Student: The target is a DUF6916 domain-containing protein from Flavisolibacter.

Target sequence: MEVALQLLTASDFQSQVSKDFSIHFPNEVATAQLVKVVEMPPYANVERKPFSILLQTTQKDHYYQQAIYTIEQPALGSMQIFLVPVECNEAGMQYEAVFS

Starting nanobody sequence: QVQLVESGGGVVQPGRSLRLSCAASGSTSSISLMGWYRQAPGKQRELVASIFSKSGWTNYADSVKGRFTISRDNSKNTMYLQMNSLKPEDTAVYYCYANLRPNPYIRDPGGYQYWGQGTQVTVSS

Co-folded model of the target and the binder:
């Protein structure tokens, strides 16, 4: 069962920092750790503060282009999230998603 | 928003070299990744090389490893592709692209990637 993304808050993800997420890429299912959640000031009178999440994989020889991917996490369920590759560090490729 | 302008394409004989340039302008501080794709007639577009802004990490297609080098000029918002030992199989339109870091204040989530107009490279005797 997919989760409605507009119902998720930064606090929901913050509880899962350092926990594993499964990302379903076209050619593999990758494990990623949630390493950071950043809340941002709201604009106008919106109910949910915008936030971003940063996911760390161990991919070092390749990356996947930005797209919507299915992401699973035991506490949060199954989500369809637009991920963007943003950096590669010594541990591997990092992907970022934003929630408005 | 970002504009990308490619240059340096042309017609060369096999075994020769070309250097492509991609000049970025606009909101360039948000660029996290730049790279090159190519598309030959009748074929699907393929990734050639990419470079991350912060780490400088590079990725190359197997078909170009050892022959092509991607780099950035620190004094300018310009990315280069040095193409050595060119083969007829390298004939394609080469497109510069850039990914920006996502921004939660942008309401069009598909707007994080920008492309240049393409520059033709033809390797022929």
């Amino acid at each position: 069962m997919e989760v409605a993304l507009q119902l998720l808050t930064a606090s929901d993800f913050q509880s899962q920092v350092s926990k594993d997420f499964s990302i379903h890429f076209p050619n593999e299912v990758a494990t990623a750790q949630l390493v950071k959640v950043v809340e941002m000031p709201p604009y106008a009178n919106v109910e949910r503060k915008p936030f971003s999440i940063l996911l760390q994989t161990t991919q070092k020889d390749h990356y996947y282009q930005q797209a919507i991917y299915t992401i699973e996490q035991p506490a949060l369920g199954s989500m369809q999230i637009f991920l963007v590759p943003v950096e590669c560090n010594e541990a591997g490729m990092q992907y970022e998603a934003v929630f408005s | 928003q970002v504009q990308l302008v490619e240059s340096g394409g042309g017609v060369v004989q096999p075994g020769r070299s070309l250097r492509l340039s991609c000049a970025a302008s606009g909101s360039t501080s948000s660029i996290s990744l730049m790279g090159w794709y190519r598309q030959a007639p009748g074929k699907q577009r393929e990734l050639v090389a990419s470079i991350f802004s912060k780490s400088g990490w590079t990725n190359y297609a197997d078909s170009v490893k050892g022959r092509f080098t991607i780099s950035r000029d620190n004094s300018k918002n310009t990315m280069y592709l040095q193409m050595n030992s060119l083969k007829p199989e390298d004939t394609a339109v080469y497109y510069c692209y850039a990914n920006l870091r996502p921004n939660p204040y942008i309401r069009d989530p598909g707007g994080y990637q920008y492309w240049g107009q393409g520059t033709q490279v033809t390797v022929s005797s």

Tutor: All structures and binding effects here are inferred by computation, not measured.

Student: What happens with the swap P102Y in the binder's CDR3?

Tutor: Predicted affinity falls sharply. The proline rests against target strand residues V84, E96 and V98, whereas tyrosine keeps only V98. Binder S32 also loses target V86, and new contacts elsewhere do not compensate. Proline's compact ring probably both fits this surface and holds the loop in shape.

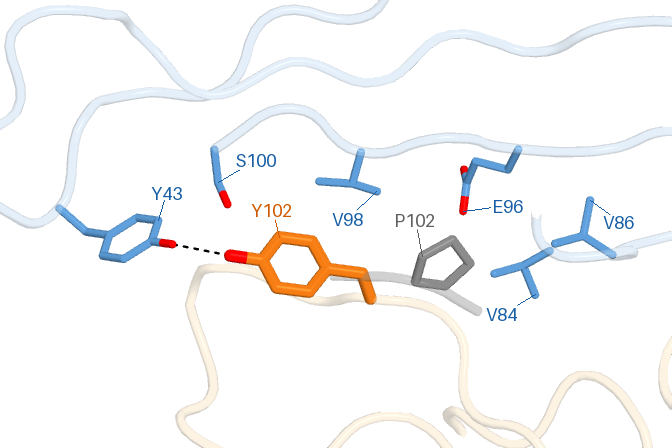
P102Y, with the old side chain in gray, the new one in orange and target residues, including V84, E96 and V98, in blue. Throughout, dashed lines are the polar contacts of just the one model drawn; the text goes by what most predictions agree on, which may be fewer bonds.

Student: How about L33Q in CDR1, with P109A and Y112K in CDR3?

Tutor: The predicted effect is negative. Binder position 33 trades packing against target Y63 for a hydrogen bond to it, and A109 meets target V98. Binder Y112 lies against target F82, but lysine finds no lasting partner. Giving up hydrophobic contact with these aromatic rings is a plausible cost, though the swaps cannot be judged separately.

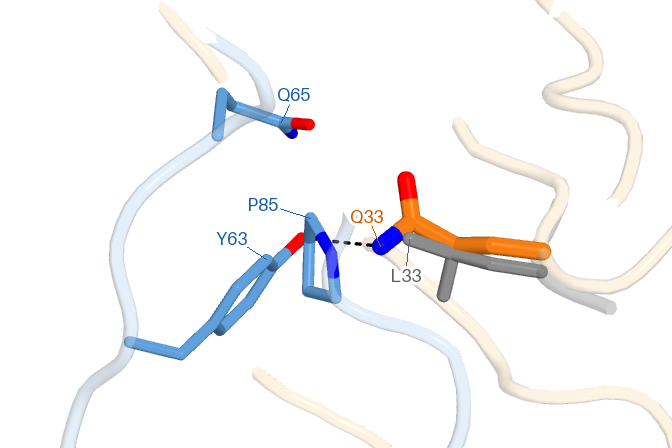
L33Q beside target Y63, Q65 and P85.

Student: And S32L, S50W and Y105I, one in each CDR?

Tutor: That variant is far inferior by the score. Binder L32 still touches target V86, and W50 spreads over target D61, H62 and Y63. However, binder W57 loses target Y63, and binder S55 loses its backbone hydrogen bond to target E87. In CDR3, I105 keeps target Y43 but gives up M40 and P41. The added bulk may displace neighbours that already fit well.

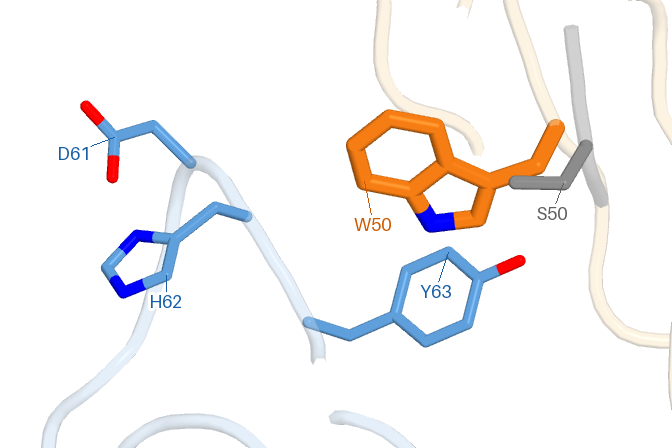
S50W with target D61, H62 and Y63.

Student: What do S50F in CDR2 and R101H and N103W in CDR3 do?

Tutor: They are predicted to be severely damaging. The variant cannot be placed reliably on the target, so its contacts are unknown. In the baseline, binder R101 forms a salt bridge with target E96, which a shorter, mostly neutral histidine is unlikely to preserve. The large new rings might also crowd target Y63 and V98.

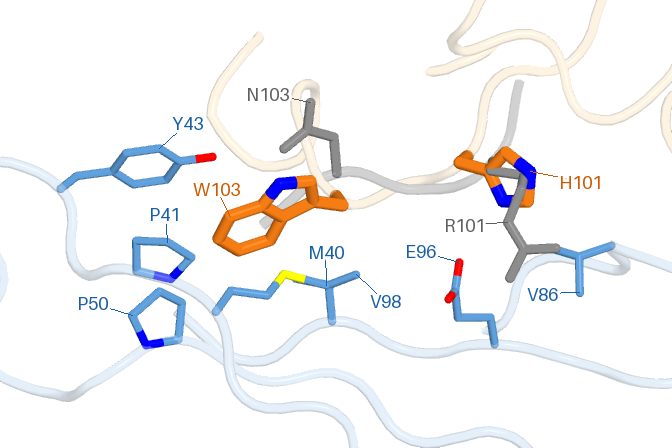
N103W and R101H, with target residues including V86, E96 and V98.

Student: What about F52L alone, in CDR2?

Tutor: Predicted affinity falls. Phenylalanine covers target P85, V86, E87 and M93, while leucine reaches E87, C88 and M93 and leaves P85 and V86. Both side chains are hydrophobic, so the result suggests that a broad, flat ring spans this strand better than a branched chain.

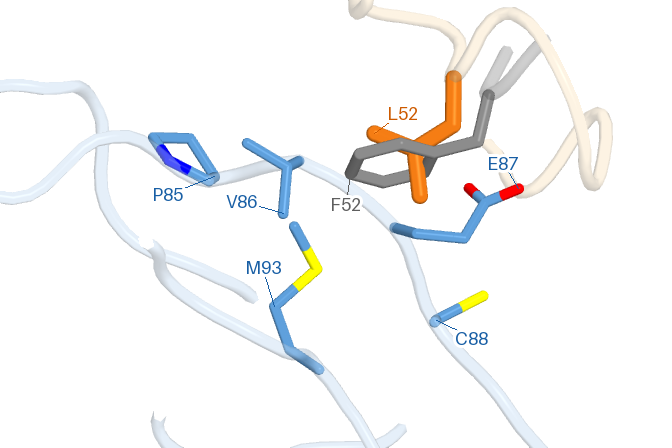
F52L against target P85 through C88 and M93.

Student: Suppose F52R and K54N in CDR2 come with Y112N in CDR3?

Tutor: The predicted effect is strongly negative, and no trustworthy bound arrangement emerges. In the baseline, binder K54 only grazes target E87, but binder F52 and Y112 cover the target around V86 and F82. Replacing both rings with charged or polar groups probably removes important nonpolar packing.

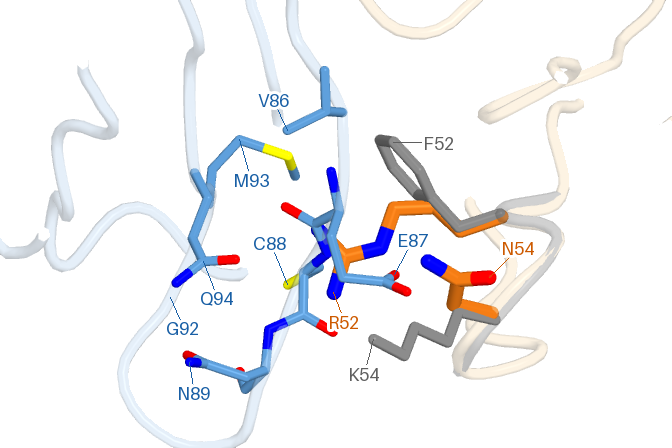
F52R and K54N overlaid on the baseline's pose, near target V86, E87, C88 and M93.

Student: How does CDR3 take P102Y, P104D and Y105P together?

Tutor: This variant is inferior by the score. Binder P104 originally sits against target M40, P50 and V98, with binder Y105 against target M40 and Y43. Afterwards, the binder's Y102 and D104 only brush the target, and its P105 has no stable contact. This stretch of loop seems to lose its fit to a largely hydrophobic patch.

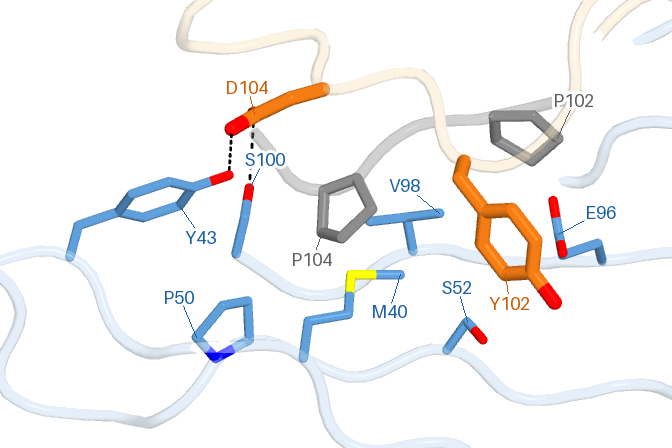
P104D and P102Y, with target residues including M40, Y43, P50 and V98.

Student: What if P104D comes instead with S32N in CDR1 and R107Y in CDR3?

Tutor: Predicted affinity falls steeply. Neither D104 nor Y107 of the binder holds a contact, and its N32 merely skims target V84, P85 and V86. Aspartate is costly to bury against nonpolar groups, which could contribute in both variants containing it, though neither isolates it.

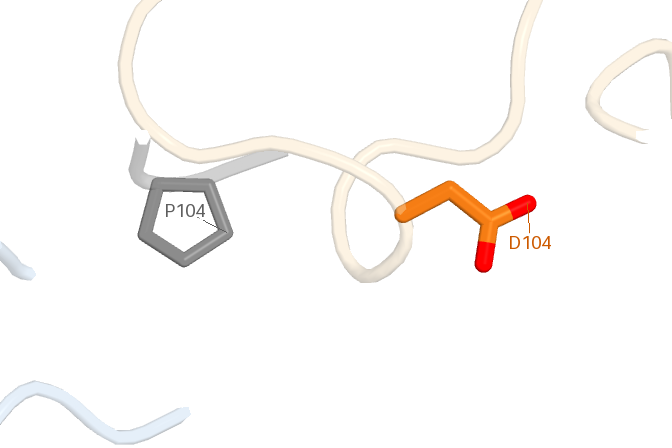
P104D, with the baseline binder overlaid on the variant's pose and no target residue near enough to draw.

Student: And T28I and S32N in CDR1, with G110E in CDR3?

Tutor: The combination is predicted to be damaging. Binder N32 keeps target V86 and adds a hydrogen bond to the backbone of target P85. Binder positions 28 and 110 have no persistent contact before or after, so the contacts do not explain the decline.

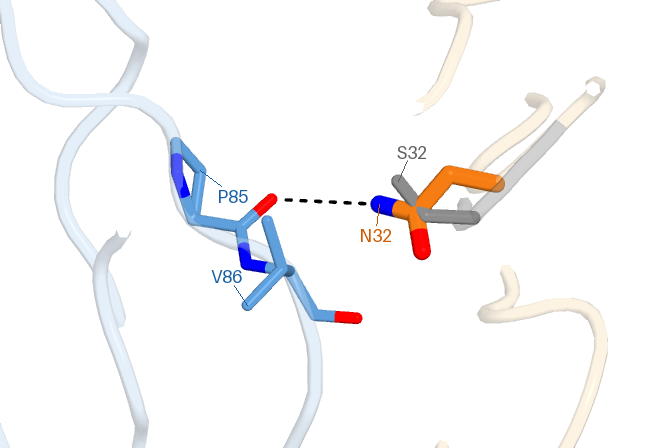
S32N next to target P85 and V86.

Student: What comes of T28I with N99L and N103S in CDR3?

Tutor: Predicted affinity rises, and this variant becomes the baseline. Where binder N99 hardly reaches target Q66 and P85, leucine settles against both and against V84. Binder Y97 and Q113 also gain hydrogen bonds to target Q66. Binder I28 stays off the target, and S103, like the asparagine it replaces, only grazes target V98. Leucine filling a mostly nonpolar site is the likeliest explanation, but the three swaps share the result.

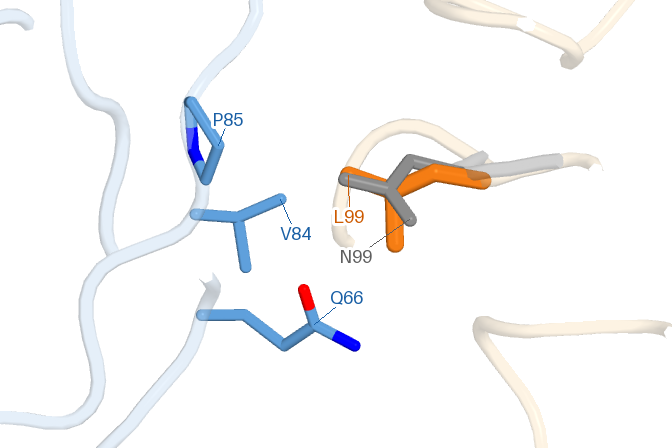
N99L among target Q66, V84 and P85.

Student: What does S32A in CDR1 do on that baseline?

Tutor: Its predicted effect is positive, so it is carried forward. Serine and alanine both lie against target V86, and the contacts show no change. Alanine may suit the valine's methyl groups better because it stays small while shedding a polar hydroxyl.

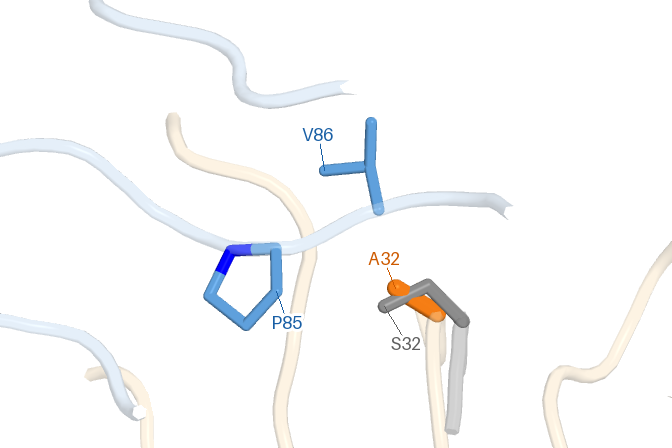
S32A beside target P85 and V86.

Student: How about S53V in CDR2, with Y105H and G110E in CDR3?

Tutor: The variant is superior by the score, and all three swaps join the baseline. Binder H105 leans on target Y43, as the tyrosine does in the preceding baseline, while binder positions 53 and 110 still have no steady partner. The contacts leave this gain unexplained. G110E also appears in an earlier, inferior variant, so its own value is unclear.

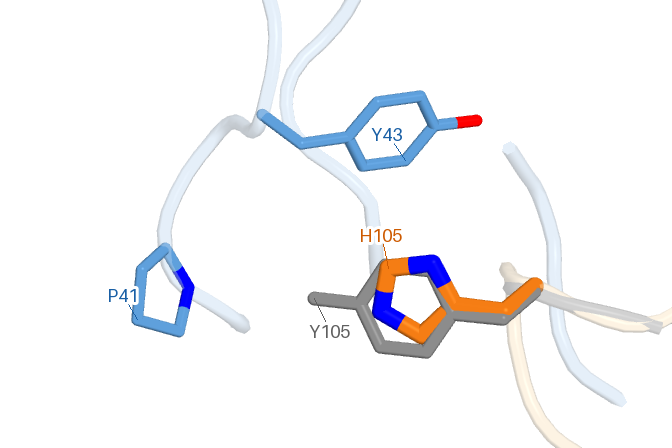
Y105H with target P41 and Y43.

Student: What happens on restoring the starting residues with A32S, L99N and H105Y?

Tutor: There is a large fall in predicted affinity. Binder N99 hydrogen bonds to target Q66 but lacks leucine's packing with target V84 and P85, and binder Y97 and Q113 lose their bonds to that glutamine. Binder S32 now only brushes target V86. A regained hydrogen bond from binder Y105 to the backbone of target P41 does not make up the difference. This supports binder A32, L99 and H105 as a group, and they stay.

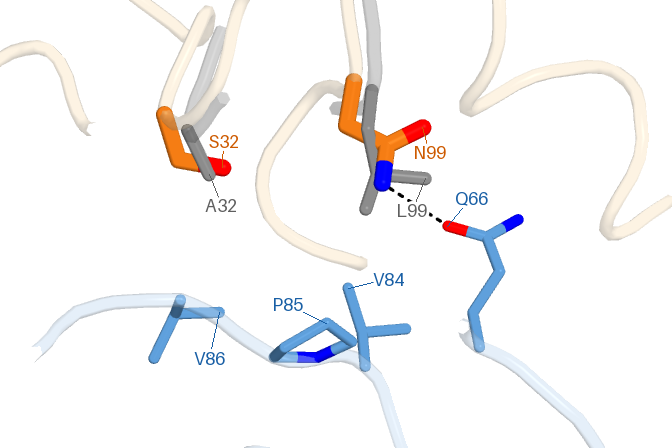
L99N and A32S, with target Q66, V84, P85 and V86.

Student: And L100A, P104I and Q113L, all in CDR3?

Tutor: Together they have a negative predicted effect. Binder position 100 barely reaches target V84 either way. Binder I104 keeps target Y43, P50 and V98 but exchanges M40 for S100. Binder L113 touches target Q66, yet its side chain cannot hydrogen bond, and binder Y97 loses its bond there too. The cost may lie in those lost bonds, in losing proline's rigidity, or in both.

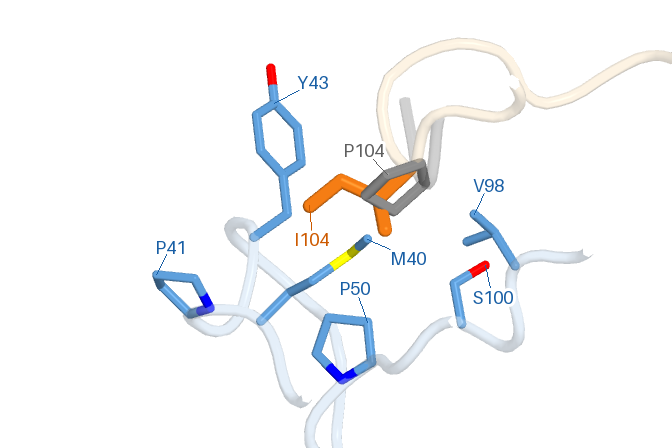
P104I amid target residues including M40, Y43, P50, V98 and S100.

Student: What about R107P in CDR3?

Tutor: It is predicted to be tolerated, with essentially no change, and the baseline keeps arginine. Neither side chain makes a lasting target contact, which probably explains why such different chemistry matters so little.

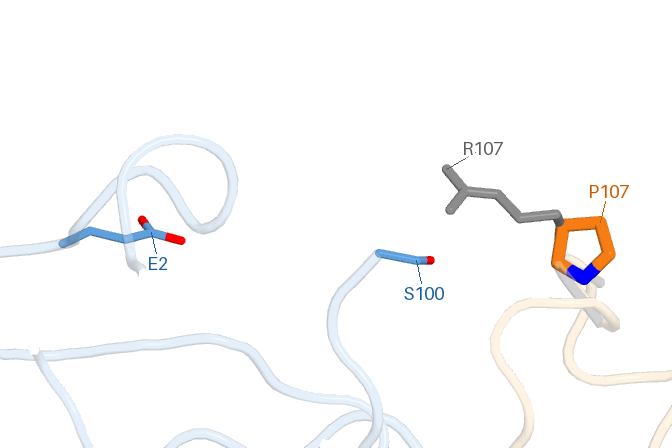
R107P with target E2 and S100.

Student: And A32W in CDR1?

Tutor: That swap is predicted to be highly damaging. Tryptophan still contacts target V86 and even hydrogen bonds to its backbone. But binder F52 loses target Y63 and C88, and binder S55 loses its backbone hydrogen bond to target E87. The large ring apparently pushes CDR2 out of position, outweighing its local gain.

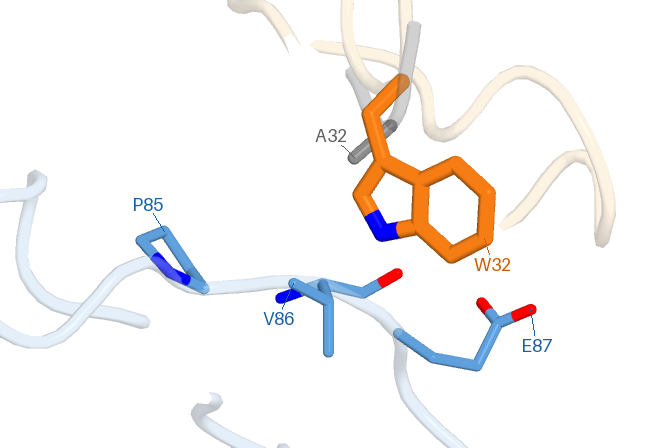
A32W alongside target P85, V86 and E87.

Student: Which design comes out best overall?

Tutor: The baseline carrying T28I, S32A, S53V, N99L, N103S, Y105H and G110E. It is far superior to the start by the score, and its interface is predicted with confidence.

Final sequence: QVQLVESGGGVVQPGRSLRLSCAASGSISSIALMGWYRQAPGKQRELVASIFVKSGWTNYADSVKGRFTISRDNSKNTMYLQMNSLKPEDTAVYYCYALLRPSPHIRDPEGYQYWGQGTQVTVSS

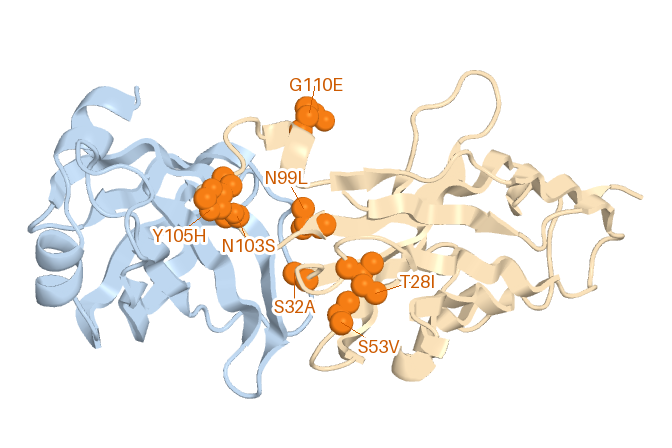
The whole final complex, with the target in pale blue, the binder in pale orange and side chains that differ from the start as orange spheres.

Student: So what does this target want from a binder?

Tutor: The predictions favor closely fitted nonpolar contact along target V84, P85 and V86. On the binder, that means a small alanine at 32 and an aromatic ring at 52, both supported by single swaps, and probably leucine at 99. They also favor binder P102 against target V84 and V98. With less direct evidence, they favor binder P104 against target M40 and P50, a ring such as H105 against target Y43, L33 against target Y63, and Y112 against target F82. Binder W57 covers target D61 to Y63 and M93, though it is never varied.

Around that packing, the preferred design keeps polar links from binder R101 to target E96, binder S55 to target E87, and binder Y97 and Q113 to target Q66.

The predictions argue against a bulky residue at binder position 32 and tyrosine at 102. Combined swaps also caution against large rings at 50, aspartate at 104, and charged or strongly polar replacements at 52 and 112. An added hydrogen bond or a bigger side chain is not expected to help if it disturbs the fit of its neighbours.